Engineer: The target is a type II toxin-antitoxin system YoeB family toxin from Lactiplantibacillus, and the binder is a nanobody.

Target sequence: MIFESLDEIEKLPVKYQVIPYKKVVTKDLPKLDRLNLRSDFDEIVEILRRKPQAHLRHNEKLSGYTSQGQRSMRINQKHRVVFSIGKTEVFIWSAWGHYTKR

Starting nanobody: QVQLVESGGGLVQAGGSLRLSCAASGSDFRFYNMGWYRQAPGKQRELVAAITSGGRTKYADSVKGRFTLSRDNAKNTVYLQMNSLKPEDTAVYYCNVKYFGDYWGQGTQVTVSS

Structure prediction before any mutation:
Amino acid sequence: MIFESLDEIEKLPVKYQVIPYKKVVTKDLPKLDRLNLRSDFDEIVEILRRKPQAHLRHNEKLSGYTSQGQRSMRINQKHRVVFSIGKTEVFIWSAWGHYTKR
Amino acid sequence: QVQLVESGGGLVQAGGSLRLSCAASGSDFRFYNMGWYRQAPGKQRELVAAITSGGRTKYADSVKGRFTLSRDNAKNTVYLQMNSLKPEDTAVYYCNVKYFGDYWGQGTQVTVSS
């Protein structure tokens, strides 16, 4: 496993279209803006659109009953970006709170 | 696909003013975080001013009190009002949008003569 850095990732070409769930745009982004966490979120998006499997921001696969390829990256101790990787897309399902699959 | 159209650059004498405009495409403009960066020859690109979707602004120390960034959601446009310009403000100014990716304008030259 190769150690990865944001500087190296940012040199990679954009390969994925990042597609947010509607609630991420209308609810999660305004909350992140209010907490001055939007820059952490934007950094995660730059990783996701280039190499969504990168070992940064505690990128980990989520376990769950129906989870198929969902992963998370940490914004901070409290908040995560939950995403899944398609062929040419990365879908963002949540950018607020902890993802907990029941 | 956010497209950006910058305008308002040019040549101005020290102490003068310019207003830069950046019009952004898309129906989601109210969720864009936007800003202006500048790059002088031989220097790294630096943040000048940023404005969040909610209207909160941030400025580089070198421009505080002289530059004002505002947004007009009805026109999908941000404005950088640059007053009391100095020769050290000479640079190419780039509009930036952060919205599920980074989007950049092609840049507009600002030249401040002494």
């Amino acid at each position: 496993m190769i150690f990865e850095s944001l500087d190296e990732i940012e040199k990679l070409p954009v390969k994925y279209q990042v597609i947010p769930y509607k609630k991420v745009v209308t609810k999660d982004l305004p909350k992140l803006d209010r907490l001055n966490l939007r820059s952490d979120f934007d950094e995660i998006v730059e990783i996701l659109r280039r190499k969504p499997q990168a070992h940064l921001r505690h990128n980990e696969k989520l376990s769950g009953y129906t989870s198929q390829g969902q992963r998370s990256m940490r914004i901070n101790q409290k908040h995560r970006v939950v995403f899944s990787i398609g062929k040419t897309e990365v879908f963002i399902w949540s950018a607020w709170g902890h993802y907990t699959k029941r | 696909q956010v497209q950006l159209v910058e305008s308002g650059g040019g040549l101005v004498q020290a102490g003068g003013s310019l207003r830069l405009s950046c019009a952004a495409s898309g129906s989601d403009f109210r969720f864009y975080n936007m800003g202006w960066y500048r790059q002088a020859p031989g220097k790294q690109r630096e943040l000048v001013a940023a404005i969040t979707s909610g209207g909160r602004t941030k400025y580089a120390d070198s421009v505080k009190g002289r530059f004002t960034l505002s947004r007009d959601n009805a026109k999908n446009t941000v404005y950088l009002q640059m007053n009391s310009l100095k020769p050290e403000d000479t640079a190419v100014y780039y509009c930036n949008v952060k919205y599920f990716g980074d989007y950049w304008g092609q840049g507009t030259q600002v030249t401040v003569s002494s």

The structures discussed here are modelled, and each change in binding is a computed prediction that nobody has measured. The first edit is F100T, in the binder's CDR3. What happens?

Analyst: The F100T variant is expected to be a much weaker binder, so the starting design remains the working design. F100 sits against a largely hydrophobic group of target residues: V18, P20, V24, V25, L29, F41 and I92. With T100, the model no longer places the binder with confidence. Threonine is smaller and more polar than phenylalanine, so it probably cannot fill that greasy surface.

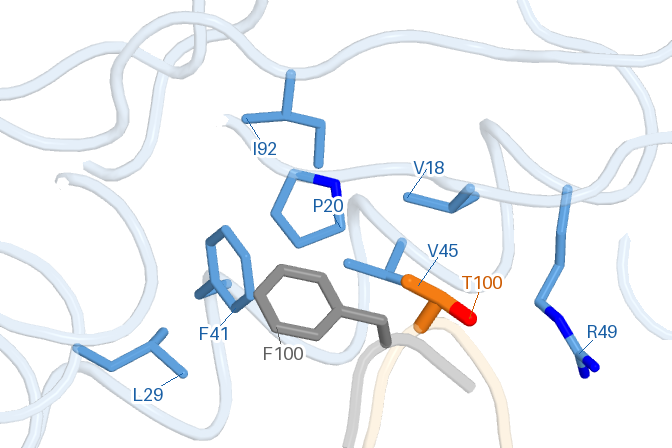
Close-up of F100T laid onto the earlier design's pose, with the old side chain gray, the new one orange and target residues V18, P20, L29, F41, V45, R49 and I92 blue. These views use one predicted model apiece and draw its polar contacts as dashes; the text follows the consensus of the predictions, so the two can differ.

Engineer: Next is a double edit, N33H+G101N. N33 is in CDR1 and G101 is in CDR3. How does the pair compare with the starting design?

Analyst: Predicted affinity is far lower, and neither edit is kept. In the starting design, N33 hydrogen-bonds to the target's D33 and R38 and also lies against R38. G101 only grazes the target's V45, E46 and R49. The variant has no reliable modelled interface to compare. One possible reason is that asparagine adds bulk where glycine has no side chain, but this pair alone cannot show which edit is responsible.

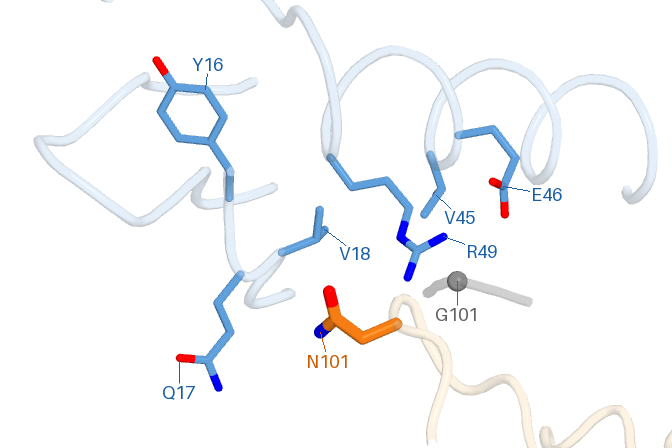
Close-up of G101N from the N33H+G101N variant, with target residues Y16, Q17, V18, V45, E46 and R49.

Engineer: D102S comes next, still on the starting design and still in CDR3. Does swapping an acid for a small polar residue matter?

Analyst: It does: the variant is predicted to bind better, and D102S becomes part of the working design. D102 makes a backbone hydrogen bond to the target's E46 while holding its own negative charge close to that glutamate. S102 keeps the backbone bond without the charge. Relief of repulsion between two acids is the likely explanation.

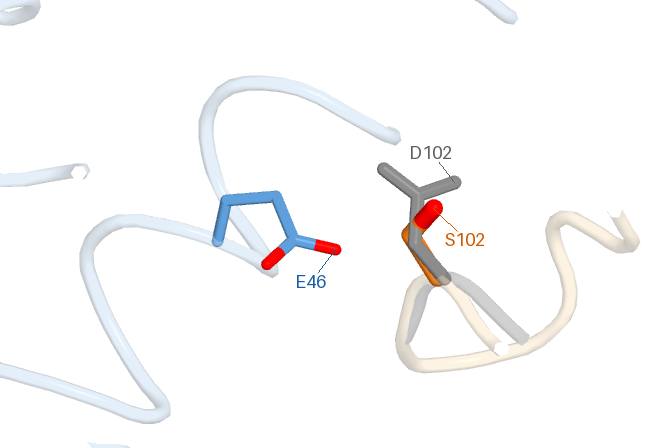
Close-up of D102S, with target residue E46.

Engineer: On that working design, take N33S+K98Y, one edit in CDR1 and one in CDR3. What is the outcome?

Analyst: Computed binding goes down sharply, and the working design is unchanged. Before the edits, N33 lies against the target's R38, while K98 makes a backbone hydrogen bond to R38 and rests on D42. None of this can be traced in the variant, whose pose is too uncertain to read. Losing lysine's positive charge beside the acidic D42 may contribute, though the two edits cannot be separated here.

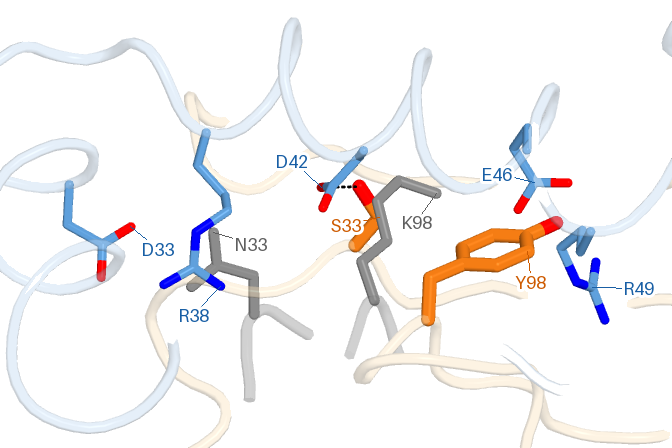
Close-up of N33S+K98Y, with target residues D33, R38, D42, E46 and R49.

Engineer: Now Y99S+S102F, two edits within CDR3. One removes an aromatic ring and the other adds one. Where does that leave the binder?

Analyst: It is expected to be a much weaker binder, and neither edit is carried forward. In the working design, Y99 packs against the target's L29, and S102 holds its backbone hydrogen bond to E46. The model offers no dependable placement for S99 or F102. Serine gives L29 far less hydrophobic surface than tyrosine does, which may be part of the loss. How much S102F adds is unknown.

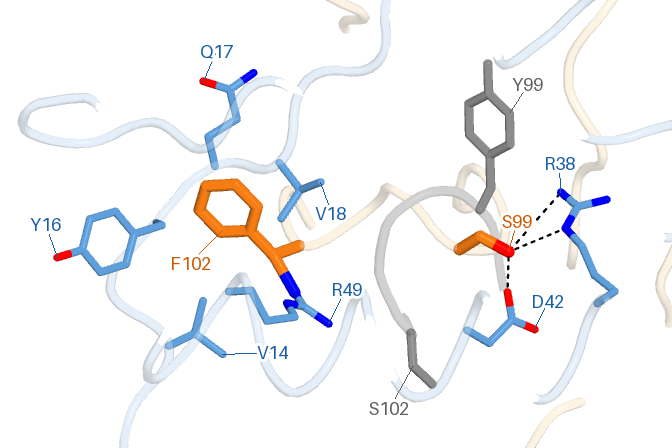
Close-up of Y99S+S102F, with target residues V14, Y16, Q17, V18, R38, D42 and R49.

Engineer: G101N can now be examined without a partner, on the design carrying D102S. What does it do alone?

Analyst: The modelled interaction gets much weaker, and G101 stays. The glycine makes only slight contact with the target's V45, E46 and R49, so there is little direct contact to lose. Yet with N101 the binder's position becomes uncertain. A plausible reading is that this part of CDR3 has no room for a side chain.

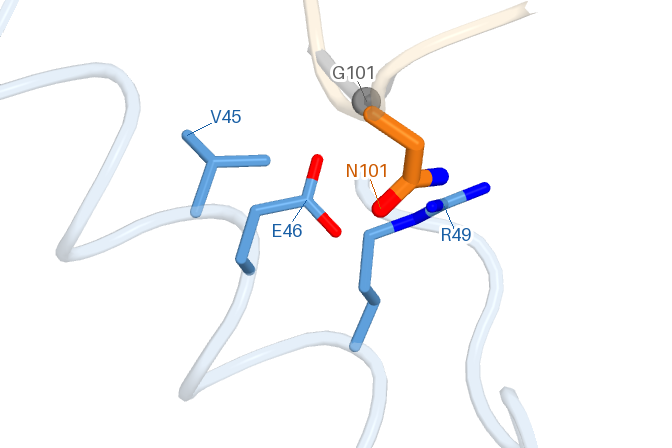
Close-up of G101N laid onto the earlier design's pose, with target residues V45, E46 and R49.

Engineer: And N33H by itself, on the same working design?

Analyst: This variant is predicted to bind better, so N33H joins D102S in the working design. In the model it replaces, N33 only lies against the target's R38. H33 keeps that contact and adds hydrogen bonds to D33 and R38. Histidine's larger, polar ring probably gives it more to offer these two charged residues. Part of this is a recovery, since N33 showed the same two bonds in the starting model.

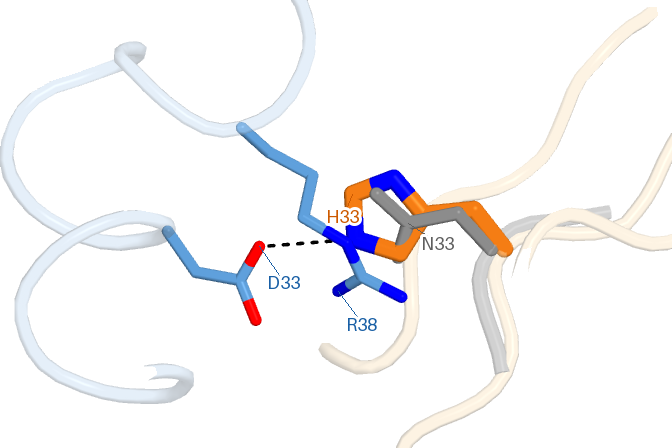
Close-up of N33H, with target residues D33 and R38.

Engineer: Back to position 100 in CDR3, this time with F100Q. Glutamine is longer than threonine. Is length enough?

Analyst: Apparently not: predicted affinity is far lower, and F100 is retained. The phenylalanine still covers the target's V18, P20, V24, V25, L29, F41 and I92, and the model loses confidence in the pose once Q100 replaces it. Glutamine's polar end is likely a poor match for such a hydrophobic surface. Together with F100T, this suggests that the site calls for a large, greasy side chain.

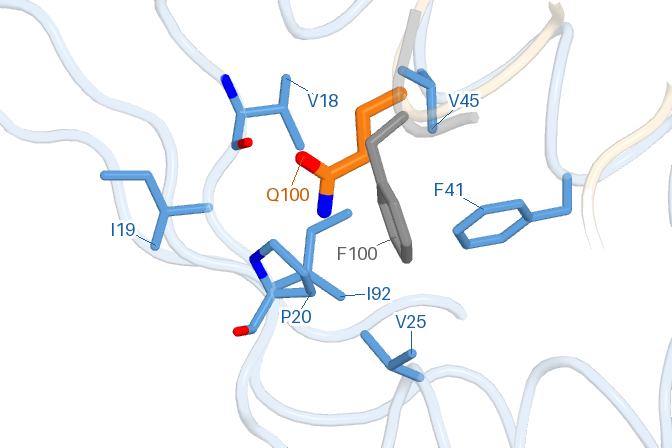
Close-up of F100Q laid onto the earlier design's pose, with target residues V18, I19, P20, V25, F41, V45 and I92.

Engineer: G101N comes up again, now with H33 in place. Does the new background change the answer?

Analyst: No. The variant is again expected to be a much weaker binder, and the working design stands. G101 touches the target's V45, E46 and R49 only lightly, as before, and N101 again leaves no trustworthy interface. The added bulk remains the likely problem, and H33 does not compensate for it.

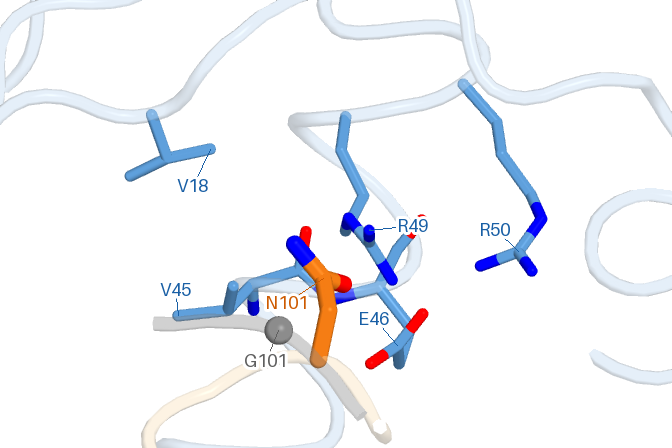
Close-up of G101N in the design carrying H33, laid onto the earlier design's pose, with target residues V18, V45, E46, R49 and R50.

Engineer: Then consider G101S, a much smaller addition at the same CDR3 position. Is it tolerated?

Analyst: Computed binding goes down by a large margin here too, so G101 remains. The same faint contacts with the target's V45, E46 and R49 are at stake, and the model cannot settle S101 into a clear pose. If crowding is the cause, even serine's short side chain is too much.

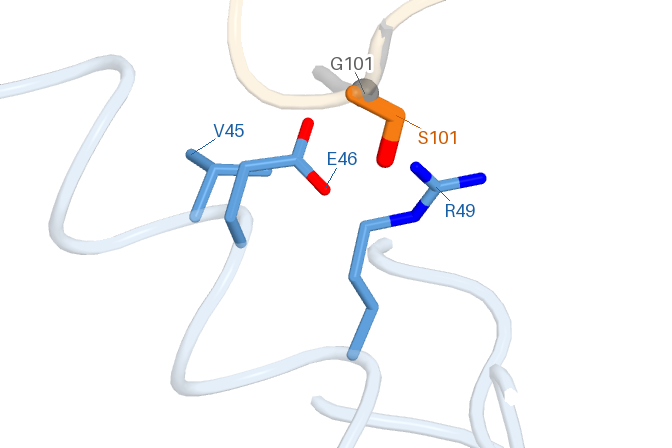
Close-up of G101S laid onto the earlier design's pose, with target residues V45, E46 and R49.

Engineer: D28F moves to CDR1, replacing an acid with a large aromatic. What follows?

Analyst: The variant is predicted to bind much worse, and D28 is kept for now. D28 has no lasting contact with the target, so no known interaction is being given up. F28 comes without a well-defined pose, and the contacts do not explain the size of the drop.

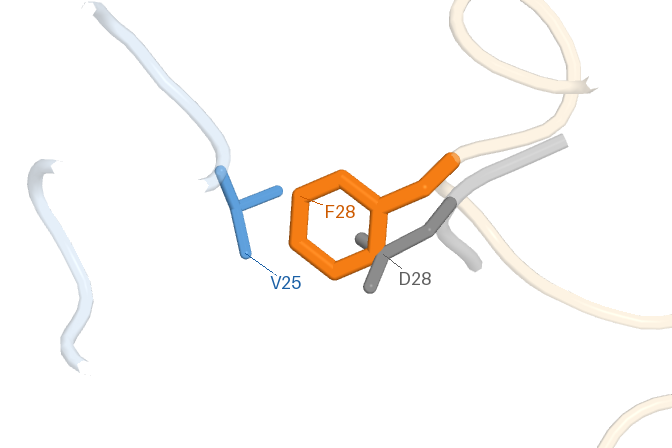
Close-up of D28F, with target residue V25.

Engineer: One more at position 101: G101V, which adds a hydrophobic side chain instead of a polar one.

Analyst: The modelled interaction gets far weaker, and the edit is dropped. G101 still only brushes the target's V45, E46 and R49, and V101 yields no confident arrangement. Asparagine, serine and valine differ in polarity, but each is larger than glycine. That makes size the simplest shared explanation.

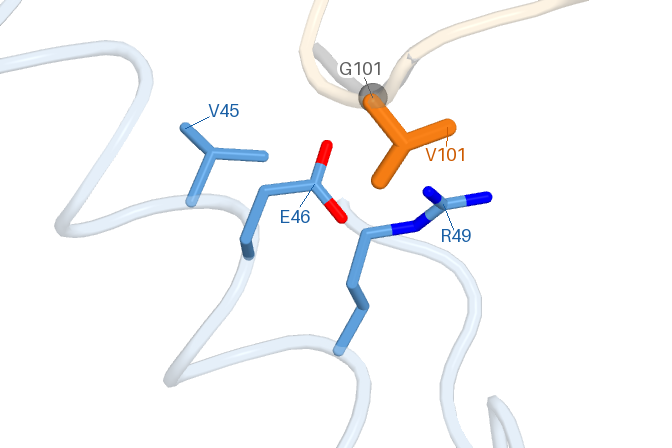
Close-up of G101V laid onto the earlier design's pose, with target residues V45, E46 and R49.

Engineer: Next is Y99F+S102D in CDR3. The first edit removes a hydroxyl, and the second brings back the original aspartate. How does the combination fare?

Analyst: It is expected to be a much weaker binder, and the working design keeps Y99 and S102. There, Y99 packs against the target's V25 and L29, while S102 makes its backbone hydrogen bond to E46. Neither replacement can be placed reliably. D102 would again put a negative charge near E46, which fits the earlier gain from D102S, but the share due to Y99F is not isolated.

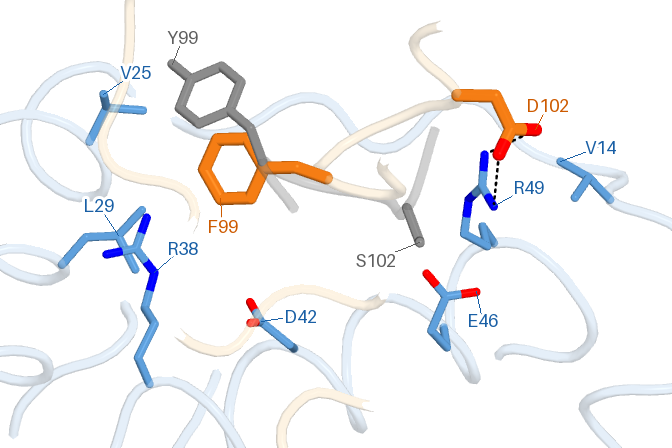
Close-up of Y99F+S102D, with target residues V14, V25, L29, R38, D42, E46 and R49.

Engineer: Y99F also appears with a different partner, as D28F+Y99F. Does this pairing behave differently?

Analyst: Yes, predicted affinity is higher, and both edits enter the working design beside D102S and N33H. F28 now packs on the target's V25, where D28 had no steady contact. F99 keeps the contacts Y99 had with V25 and L29. The extra aromatic surface on V25 may help. Still, D28F alone fares much worse and Y99F alone is untested, so the gain belongs to the pair, and the contacts do not show why the two depend on each other.

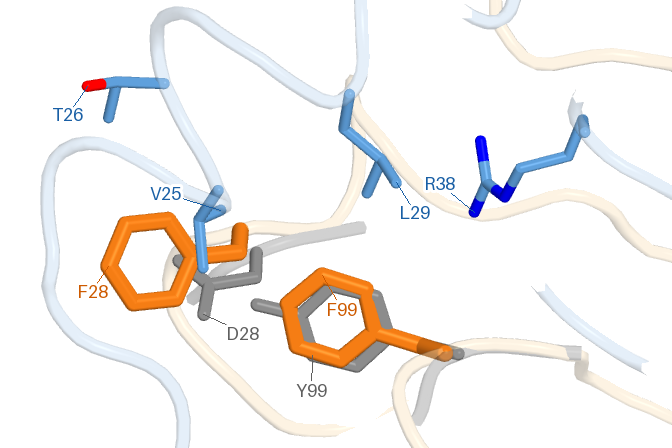
Close-up of D28F+Y99F, with target residues V25, T26, L29 and R38.

Engineer: In CDR2, R56K keeps the positive charge but changes the side chain. What does that do?

Analyst: Computed binding stays about the same, so R56K is not adopted. R56 hydrogen-bonds to the target's N36, whereas K56 has no steady contact with the target. That bond therefore seems to contribute little to the predicted strength.

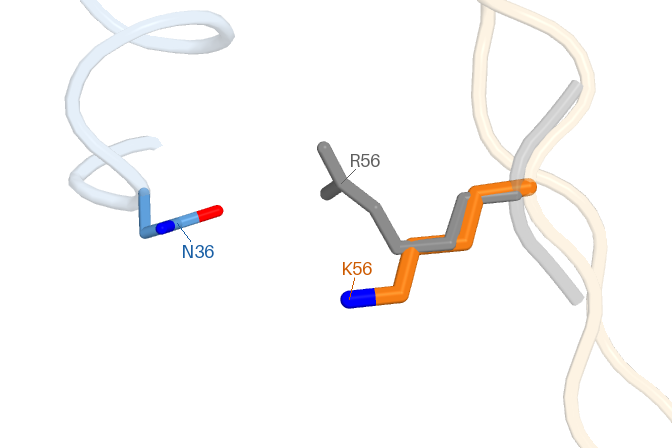
Close-up of R56K, with target residue N36.

Engineer: F31V, in CDR1, trades an aromatic for a smaller hydrophobic residue. Is hydrophobicity sufficient there?

Analyst: It seems not, because the variant is predicted to bind much worse, and F31 stays. F31 packs on the target's V25, T26 and P30 and makes a backbone hydrogen bond to R38. V31 keeps the backbone bond but reaches only L29 with its packing, and the binder's F99 loses its own contact with L29. Valine is probably too small to cover the same surface.

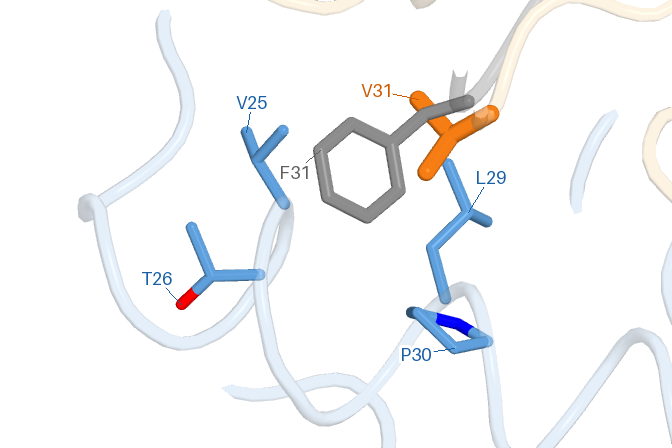
Close-up of F31V, with target residues V25, T26, L29 and P30.

Engineer: K98Y was seen earlier only alongside N33S. What does it do alone in CDR3?

Analyst: The variant is expected to be a much weaker binder, so K98 stays. K98 makes a backbone hydrogen bond to the target's R38 and packs on D42. Y98 loses the bond to R38, yet it packs on D42 and E46 and hydrogen-bonds to E46 and the backbone of D42. Elsewhere, F100 gains contacts with V45 and R49, while H33 gives up its bonds to D33 and R38 for one to D42, and F31 loses T26. New contacts evidently do not guarantee a gain. Losing lysine's positive charge among these acids is a plausible cost.

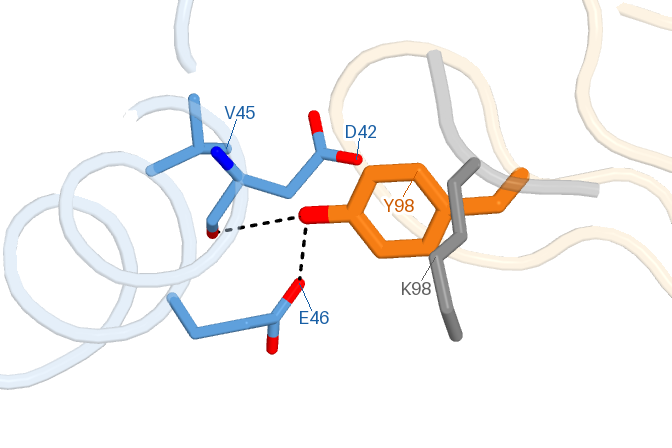
Close-up of K98Y, with target residues D42, V45 and E46.

Engineer: Which design is the overall best, then?

Analyst: It is the working design with D102S, N33H, D28F and Y99F, and it is predicted to bind far better than the starting nanobody.

Final nanobody: QVQLVESGGGLVQAGGSLRLSCAASGSFFRFYHMGWYRQAPGKQRELVAAITSGGRTKYADSVKGRFTLSRDNAKNTVYLQMNSLKPEDTAVYYCNVKFFGSYWGQGTQVTVSS

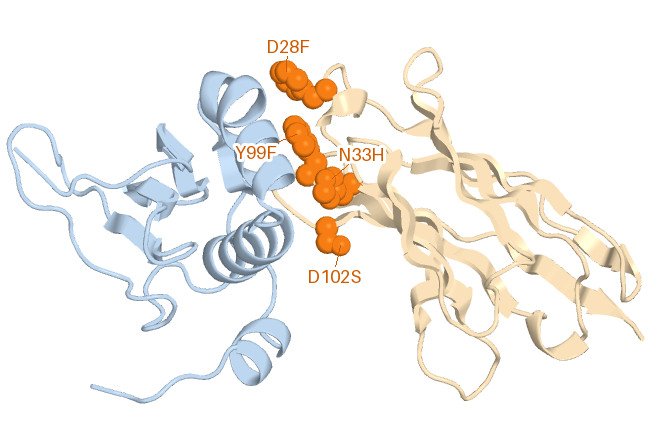
The whole final complex, with the target pale blue, the binder pale orange, and the side chains that differ from the start shown as orange spheres.

Engineer: What does this target want from a binder?

Analyst: The predictions favor a large aromatic at position 100, set against the target's V18, P20, V24, V25, L29, F41 and I92; both polar replacements fare much worse. They also favor phenylalanine at 31, over V25, T26 and P30, where valine falls short. An aromatic at 99 suits V25 and L29, though serine there was tried only alongside another edit. Phenylalanine at 28 helps only together with F99, so those two are best treated as a unit.

Around the charged residues, histidine at 33 is favored for its bonds to the target's D33 and R38. Lysine at 98 is favored beside D42, and tyrosine is a poor substitute despite its new contacts. At 102, a small, uncharged serine suits E46 better than aspartate does. Phenylalanine there remains unresolved, since it was tried only with Y99S.

Position 101 is best left as glycine: asparagine, serine and valine all cost a great deal in the predictions. Position 56 is more forgiving, with arginine and lysine about equal. The things to avoid are polar side chains at 100, any of the tried side chains at 101, and an acid facing E46.